Student: How does a binder grip a surface made mostly of loops, where acidic side chains and exposed backbone lie beside greasy patches?

Tutor: It must cover the greasy parts while satisfying any polar groups it buries. Here the target is a Tubby C-terminal domain-containing protein from Acereae, and the binder is a nanobody. Every structure and outcome is computed, without experimental confirmation.

Student: The target sequence is: MENPVWDDGIPMISVVGDNFCVPYGLEMVVKKKIHGFKKVHYDVYDTSGNLLLQVDGNVWKLQKKRVMRDPSGLPLLTMRCKSFKWKKEWTVSPGESPEENVLFKVEESNPLRLKTRLDVFLEDKKSDKKNHSDFHVNGRFNSLSFKVYRGKSAIAQVNHHYSWGSFCKGKENFRVKVHPEVDYSFIMALLVILDEVDN

The starting nanobody, numbered sequentially rather than by an antibody scheme, is: QVQLVESGGGLVQPGGSLRLSCVDSRSLSDALRMNWYRQAPGKERELVAALIVGFPTYYADSVKGRFTISRDNAKNTVYLQMRDLKPEDTAVYYCNLAYRGSYRDGPWGQGTQVTVSS

Folding the sequences together gives this model.
């Protein structure tokens, strides 16, 4: 078992779609680029070099919007930031649909909780009753210390073994291990949001 | 509107073969992941095989080498070829397909019963 700490009991986590779940798990190779005028771009590959996802957006002129696309250019998700009282809240909607068709929301965690950075709330079905998140993200993007959790189970994390040996060290070129049957487009959306929150 | 129909199940002796078929009203050219699951009485539904565009084909360890998933886009059909069947393969088999641009994966069909017994 080459993966460090996978909980075998995790069911399929299909937030965007089953086609983004890989039964044997996945390692994403993430390459971040910043273009002039504060445009941000991410390319995401598998370890064989096949393009999996692309994310584009502007840092500040446009409502802090990010659009994720598949390799054919089809929009998969739109991530939009809005201020909610004293917190930033991100809404993630399918394709380029209006904000009212939200799949999930992401909030910055209480600043007094030093380790947890993001709380994630699915809009799918009826659990508005609880005050705890469906998922959370610990650690920071800039130090490549992040892990994504469902409860106590890590479902994605940085692969430090390769990140230390990569051509461009740090936040511009790194690898993320994704648990078997976990939606990698969902994980990548959380990483894009974490990057925005840390910067 | 959406009709996903599994067929090809039946009663077979140990060591026998069956080929399951899955037909959906939607075009397979837009399908990105094609799955066969099974559910034995009293057990949870388990993934048996998955044909995932751009990734290696998946087989559960219990069926690897005996089952083959395939598709025929012209017939709009996904197949599960089962060989060397064992009593442990007895279950209801379900097909499930994920399509490009879909955000809620399609409904489950009724399934097709496979029974392996002497």
């Amino acid at each position: 078992m080459e993966n460090p700490v996978w909980d075998d009991g995790i069911p399929m986590i299909s937030v965007v779609g089953d086609n983004f779940c890989v039964p044997y798990g996945l390692e994403m190779v993430v390459k971040k680029k910043i273009h002039g005028f504060k445009k941000v771009h991410y390319d995401v590959y598998d370890t064989s070099g096949n393009l999996l996802l692309q994310v584009d957006g502007n840092v500040w002129k446009l409502q802090k919007k990010r659009v994720m696309r598949d390799p054919s250019g089809l929009p998969l998700l739109t991530m939009r930031c809005k201020s909610f009282k004293w917190k930033k809240e991100w809404t993630v909607s399918p394709g380029e649909s209006p904000e009212e068709n939200v799949l999930f929301k992401v909030e910055e965690s209480n600043p007094l909780r030093l380790k947890t950075r993001l709380d994630v709330f699915l809009e799918d079905k009826k659990s508005d009753k609880k005050n705890h998140s469906d998922f959370h993200v610990n650690g920071r993007f800039n130090s490549l210390s992040f892990k994504v959790y469902r409860g106590k189970s890590a479902i994605a994390q940085v692969n430090h073994h390769y990140s230390w040996g990569s051509f461009c060290k740090g936040k511009e070129n790194f690898r993320v291990k994704v648990h078997p049957e976990v939606d990698y487009s969902f994980i990548m959306a959380l990483l894009v949001i974490l990057d925005e929150v840390d910067n | 509107q959406v009709q996903l129909v599994e067929s090809g199940g039946g009663l077979v002796q140990p060591g026998g073969s069956l080929r399951l078929s899955c037909v959906d009203s939607r075009s397979l050219s837009d399908a990105l992941r094609m799955n066969w699951y099974r559910q034995a009485p009293g057990k949870e539904r388990e993934l048996v095989a998955a044909l995932i565009v751009g990734f290696p084909t998946y087989y559960a360890d219990s069926v690897k080498g005996r089952f083959t998933i395939s598709r025929d886009n012209a017939k709009n059909t996904v197949y599960l070829q089962m060989r060397d069947l064992k009593p442990e393969d007895t279950a209801v088999y379900y097909c499930n397909l994920a399509y490009r641009g879909s955000y809620r994966d399609g409904p489950w069909g009724q399934g097709t019963q496979v029974t392996v017994s002497s």

The first trial pairs Arg33Leu with Pro56Phe. In CDR1, Arg33 forms a salt bridge with target Glu181, hydrogen bonds to the backbone of Asp18 and Cys21, and touches Asn19 and Pro23. In CDR2, Pro56 meets target Tyr24 through packing and a backbone hydrogen bond. Do these swaps weaken binding?

Tutor: Yes, greatly, in the prediction. No reliable pose emerges. Leucine cannot replace arginine's polar bonds, but either swap could be responsible.

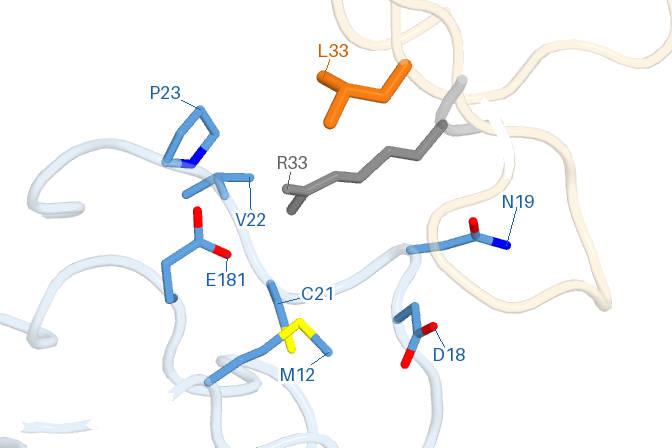
Arg33Leu near target Asp18, Cys21 and Glu181, with the old side chain gray, the new one orange and target residues blue. The close-ups each come from a single predicted structure, whose polar contacts are dashed; only those that persist from model to model count as bonds in the text.

Student: Binder Phe55 rests on target Val22, Leu52 and Tyr184, and binder Tyr58 on Pro23 and Tyr24. What would you expect from Phe55Pro with Tyr58Trp?

Tutor: Expect much weaker binding, with no dependable pose. Two CDR2 aromatic contacts change together, so their effects cannot be separated.

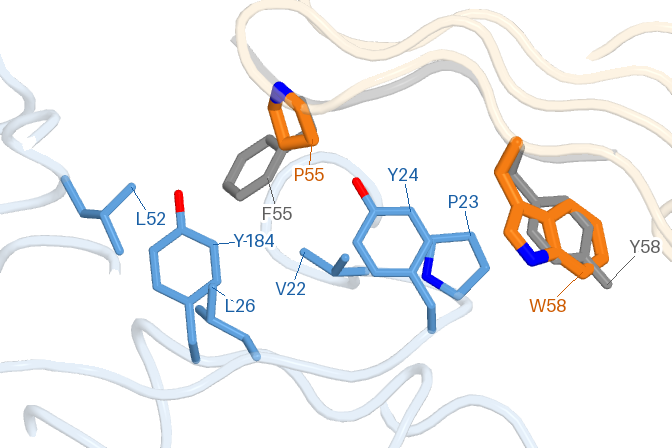
Phe55Pro and Tyr58Trp, laid onto the earlier pose, near target Val22, Pro23, Tyr24 and Tyr184.

Student: True or false: Tyr58Ile with Gly101Glu boosts affinity. Tyr58 covers that same target pair, while Gly101 in CDR3 has no lasting contact.

Tutor: False; predicted affinity falls steeply, and the pose is uncertain. Losing the flat ring may matter, though so may the added charge.

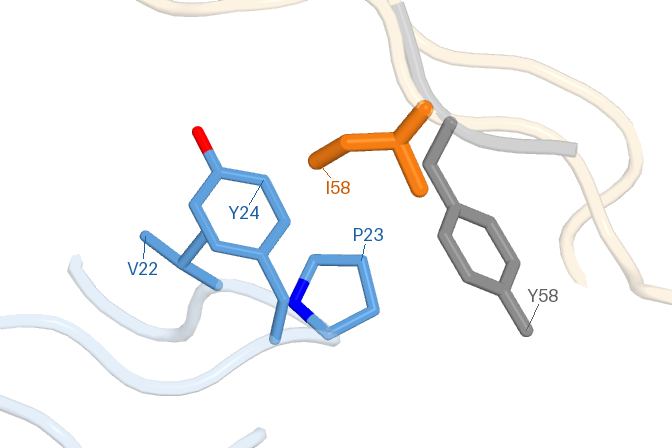
Tyr58Ile near target Val22, Pro23 and Tyr24.

Student: Neither Gly101 nor Gly106 in CDR3 steadily touches the target. Is the binder worse after Gly101Asp with Gly106Asn?

Tutor: No, it is predicted to bind better, and becomes the working design. Asn106 hydrogen bonds to target Asp18, binder Ala98 eases away from that residue, and Asp101 finds no steady partner. An amide suits a carboxylate, but this trial cannot apportion credit.

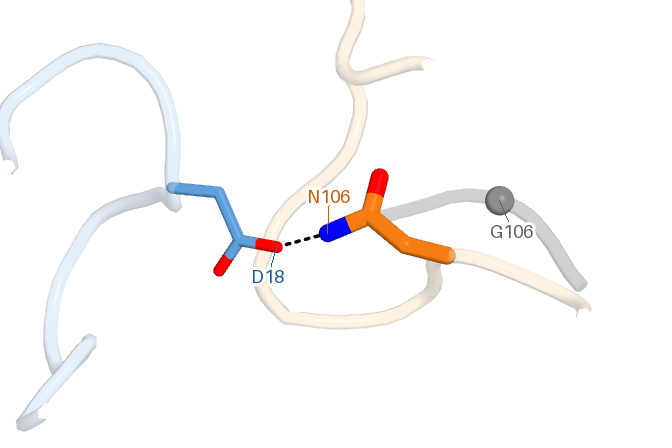
Gly106Asn beside target Asp18.

Student: Binder Arg33 now engages target Asn19, the Cys21 backbone and Glu181. Tighter or looser binding after Arg33Phe alone?

Tutor: Far looser, by prediction, with no trustworthy pose. This isolates the arginine, and suggests that bulk cannot replace its charge and hydrogen bonding.

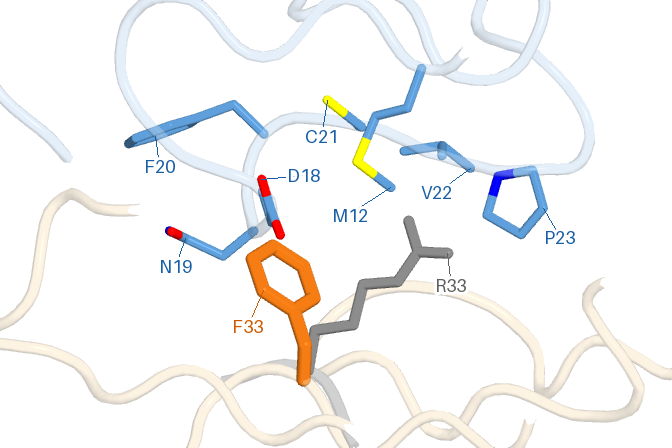
Arg33Phe, laid onto the earlier pose, near target Asp18, Asn19 and Cys21.

Student: Ala98 in CDR3 only grazes target Asp18 and Asn19. Does Ala98Ser reduce affinity?

Tutor: No, it raises predicted affinity, and joins the working design. Serine packs against both and hydrogen bonds to Asn19's side chain and backbone, while binder Tyr103 picks up target Leu103. A small hydroxyl seems well suited to this polar loop.

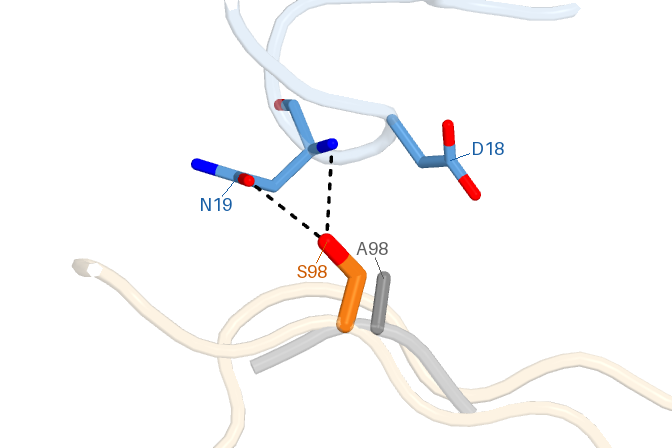
Ala98Ser beside target Asp18 and Asn19.

Student: Leu32 in CDR1 leans on target Asn19. Does Leu32Phe weaken binding?

Tutor: Yes, the prediction is weaker. Phenylalanine still touches Asn19, but binder Arg33 loses its packing there and Ser98 its hydrogen bonds. The larger ring may crowd its neighbours.

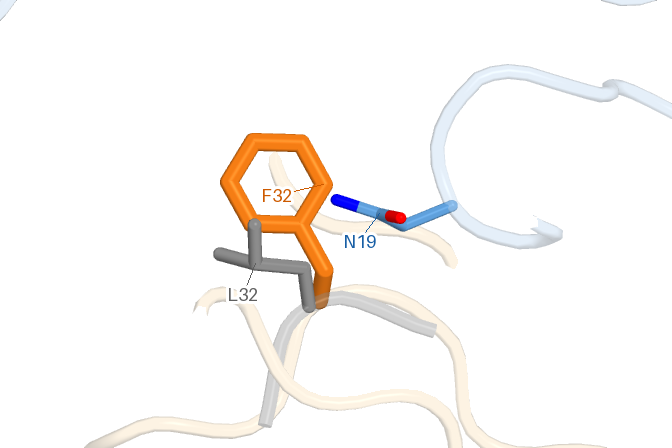
Leu32Phe beside target Asn19.

Student: Ala50 in CDR2 makes no regular contact. What would you expect from Ala50Leu?

Tutor: Expect much weaker binding. Leucine reaches target Pro23, and binder Arg33 and Phe55 gain contacts, but binder Ile52 leaves Pro23 and Pro56 leaves Tyr24. Perhaps the extra bulk wedges into a space that was already snug.

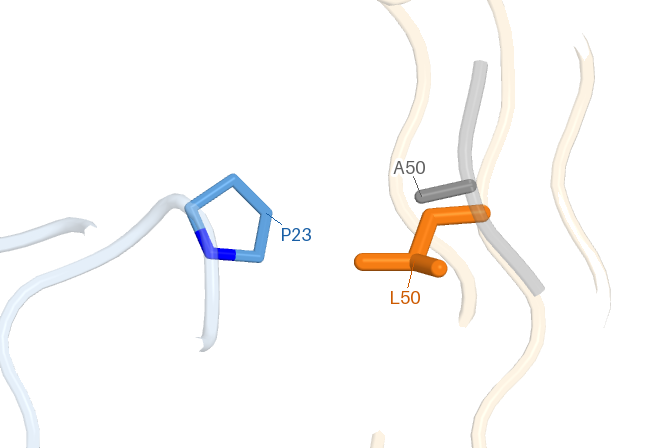
Ala50Leu beside target Pro23.

Student: Asp105 in CDR3 sits near target Asp18, negative against negative. True or false: Asp105Gly boosts affinity.

Tutor: False; predicted affinity stays about level, so Asp105 remains. Glycine just brushes Asp18, binder Ser98 shifts its hydrogen bonding from Asn19 to Asp18, and binder Tyr103 leaves target Leu103. The repulsion may cost little, or these shifts may offset its removal.

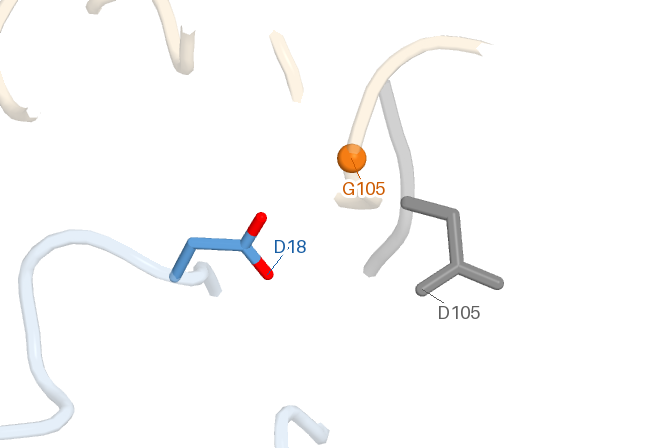
Asp105Gly beside target Asp18.

Student: Binder Asn106 now only skims target Asp18. Is the binder worse after Asn106Gly?

Tutor: Yes, it is predicted to bind far worse. Glycine has no steady contact, binder Ser98 loses its bonds to Asn19, and binder Tyr103 leaves target Val16. Since Asp101 is still present, this shows that Asn106 itself matters, perhaps by steadying CDR3 where glycine lets it flex.

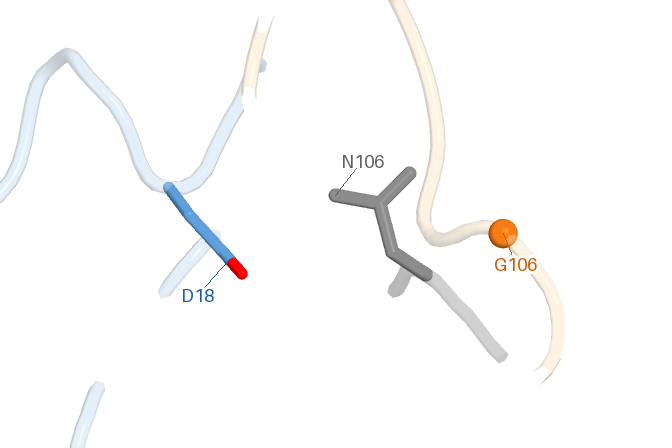
Asn106Gly near target Asp18.

Student: Binder Asp105 still faces target Asp18. Tighter or looser after Asp105Glu?

Tutor: Neither, really, in the prediction, and it is not kept. The pose shifts and glutamate has no steady partner. Binder Ser98 again trades Asn19 for Asp18, and binder Tyr103 loses a hydrogen bond to target Leu76's backbone. Position 105 appears tolerant.

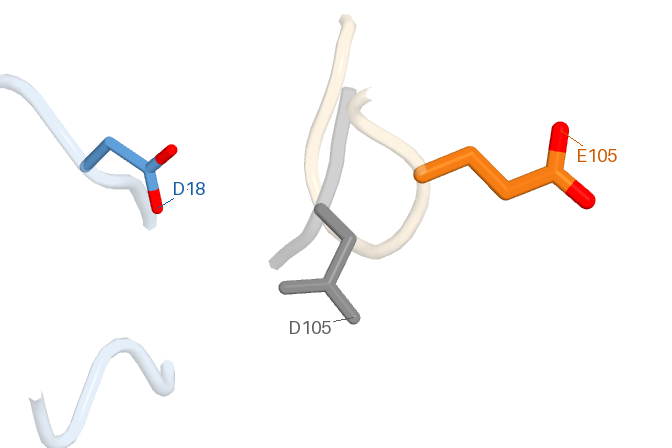
Asp105Glu near target Asp18.

Student: Arg104 in CDR3 has a salt bridge with target Asp124 and hydrogen bonds to the backbone of Val15, Val16 and Leu103. Does Arg104His reduce affinity?

Tutor: No, predicted affinity is about the same, and the working design stands. Histidine keeps only a glancing contact with target Leu103, and binder Ser98 switches to Asp18. The arginine's bonds may be too exposed to water to add much.

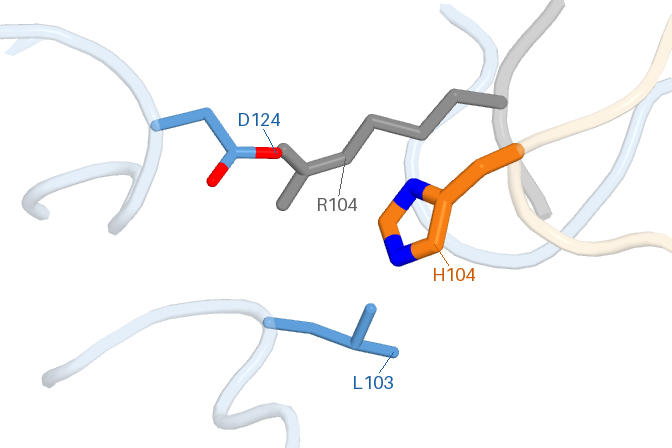
Arg104His, with the old binder laid onto the new pose, near target Leu103 and Asp124.

Student: Does Arg104Asn, at that same salt-bridging position, weaken binding?

Tutor: No, predicted binding looks unaffected, though asparagine has no stable contact. Arg104 stays, but both replacements suggest it is dispensable.

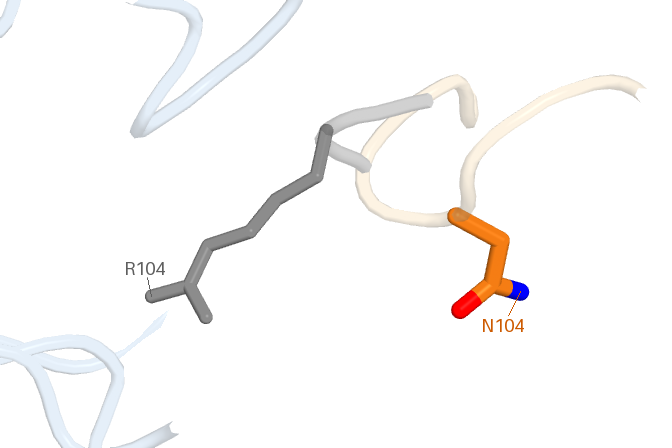
Arg104Asn, with the old binder laid onto the new pose and no target residue close enough to draw.

Student: Binder Leu32 and Arg33 both touch target Asn19, and Arg33 also holds Cys21 and Glu181. What would you expect from Leu32Ile with Arg33Ile?

Tutor: Expect far weaker binding, without a credible pose. That fits the other nonpolar replacements of Arg33, although Ile32 may contribute.

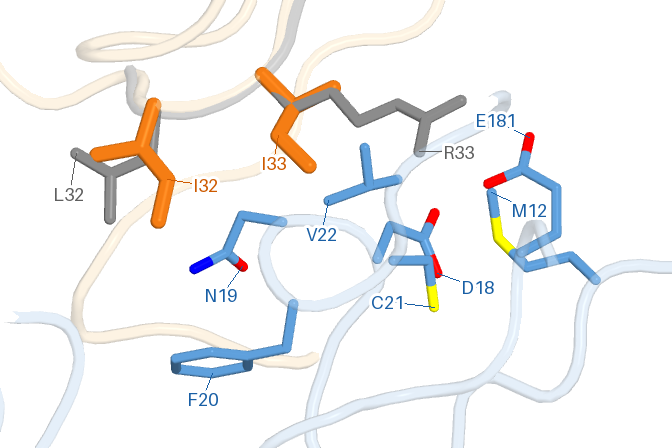
Leu32Ile and Arg33Ile, laid onto the earlier pose, near target Asn19, Cys21 and Glu181.

Student: Binder Phe55 nestles among target Val22, Leu26, Leu52 and Tyr184. True or false: Phe55Leu boosts affinity.

Tutor: False; predicted affinity drops sharply, and no convincing pose remains. Leucine is also greasy, so this patch probably needs the ring's size and flat shape.

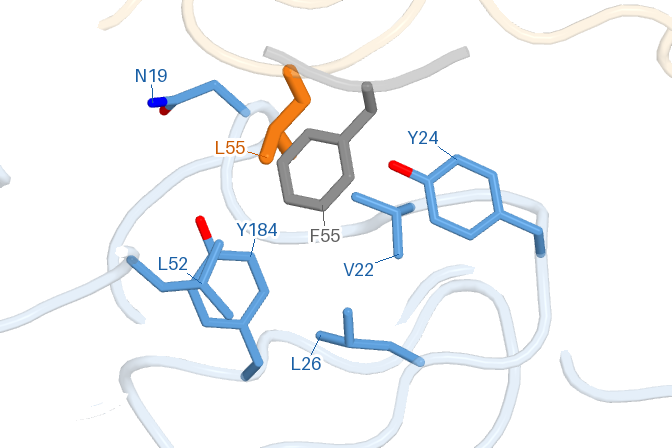
Phe55Leu near target Val22, Leu26, Leu52 and Tyr184.

Student: Thr57 in CDR2 has no consistent target contact. Is the binder worse after Thr57Pro?

Tutor: No, it is predicted to bind better, and the swap is kept. Proline makes no steady contact either. Binder Arg33 and Ser98 gain contacts with target Asp18, binder Ile52 moves from Pro23 to Asn19, and Pro56 releases Tyr24. Proline may stiffen CDR2 in a useful shape; the contacts alone do not explain the gain.

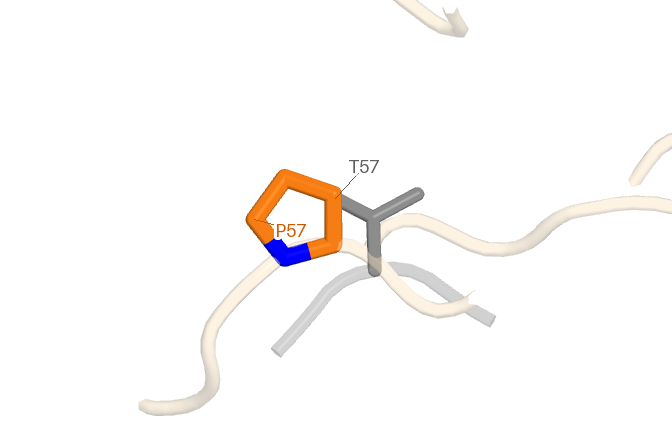
Thr57Pro, with no target residue close enough to draw.

Student: Binder Tyr58 still lies against target Pro23 and Tyr24. Tighter or looser after Tyr58Asp?

Tutor: Much looser, as modelled, and the pose becomes unreliable. A short, charged side chain is probably a poor cover for two rings.

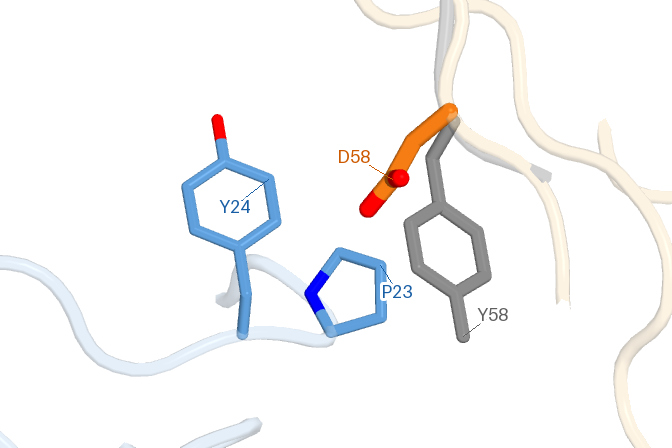
Tyr58Asp, laid onto the earlier pose, near target Pro23 and Tyr24.

Student: Which design comes out best overall?

Tutor: The one carrying Thr57Pro, Ala98Ser, Gly101Asp and Gly106Asn. It is predicted to bind far better than the start, with a confidently modelled interface.

Its sequence is: QVQLVESGGGLVQPGGSLRLSCVDSRSLSDALRMNWYRQAPGKERELVAALIVGFPPYYADSVKGRFTISRDNAKNTVYLQMRDLKPEDTAVYYCNLSYRDSYRDNPWGQGTQVTVSS

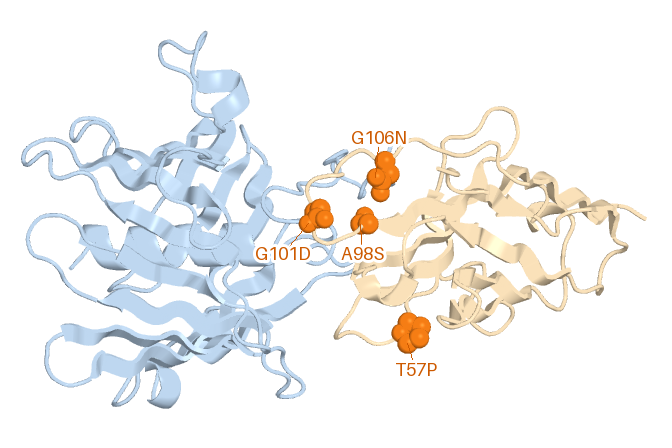
The final complex, with the target pale blue, the binder pale orange and the changed side chains as orange spheres.

Student: So what does this target want from a binder?

Tutor: The predictions favor three anchors: Arg33 for target Glu181 and the backbone of Asp18 and Cys21, Phe55 for the greasy patch of Val22, Leu52 and Tyr184, and Tyr58 against Pro23 and Tyr24. Around them, they favor a small hydroxyl at binder position 98 beside target Asp18, asparagine at 106 and proline at 57, the latter two perhaps for loop shape. Binder positions 104 and 105 look flexible in what they accept. The predictions argue against making position 33 nonpolar, removing either aromatic anchor, adding bulk at 32 or 50, or returning 106 to glycine.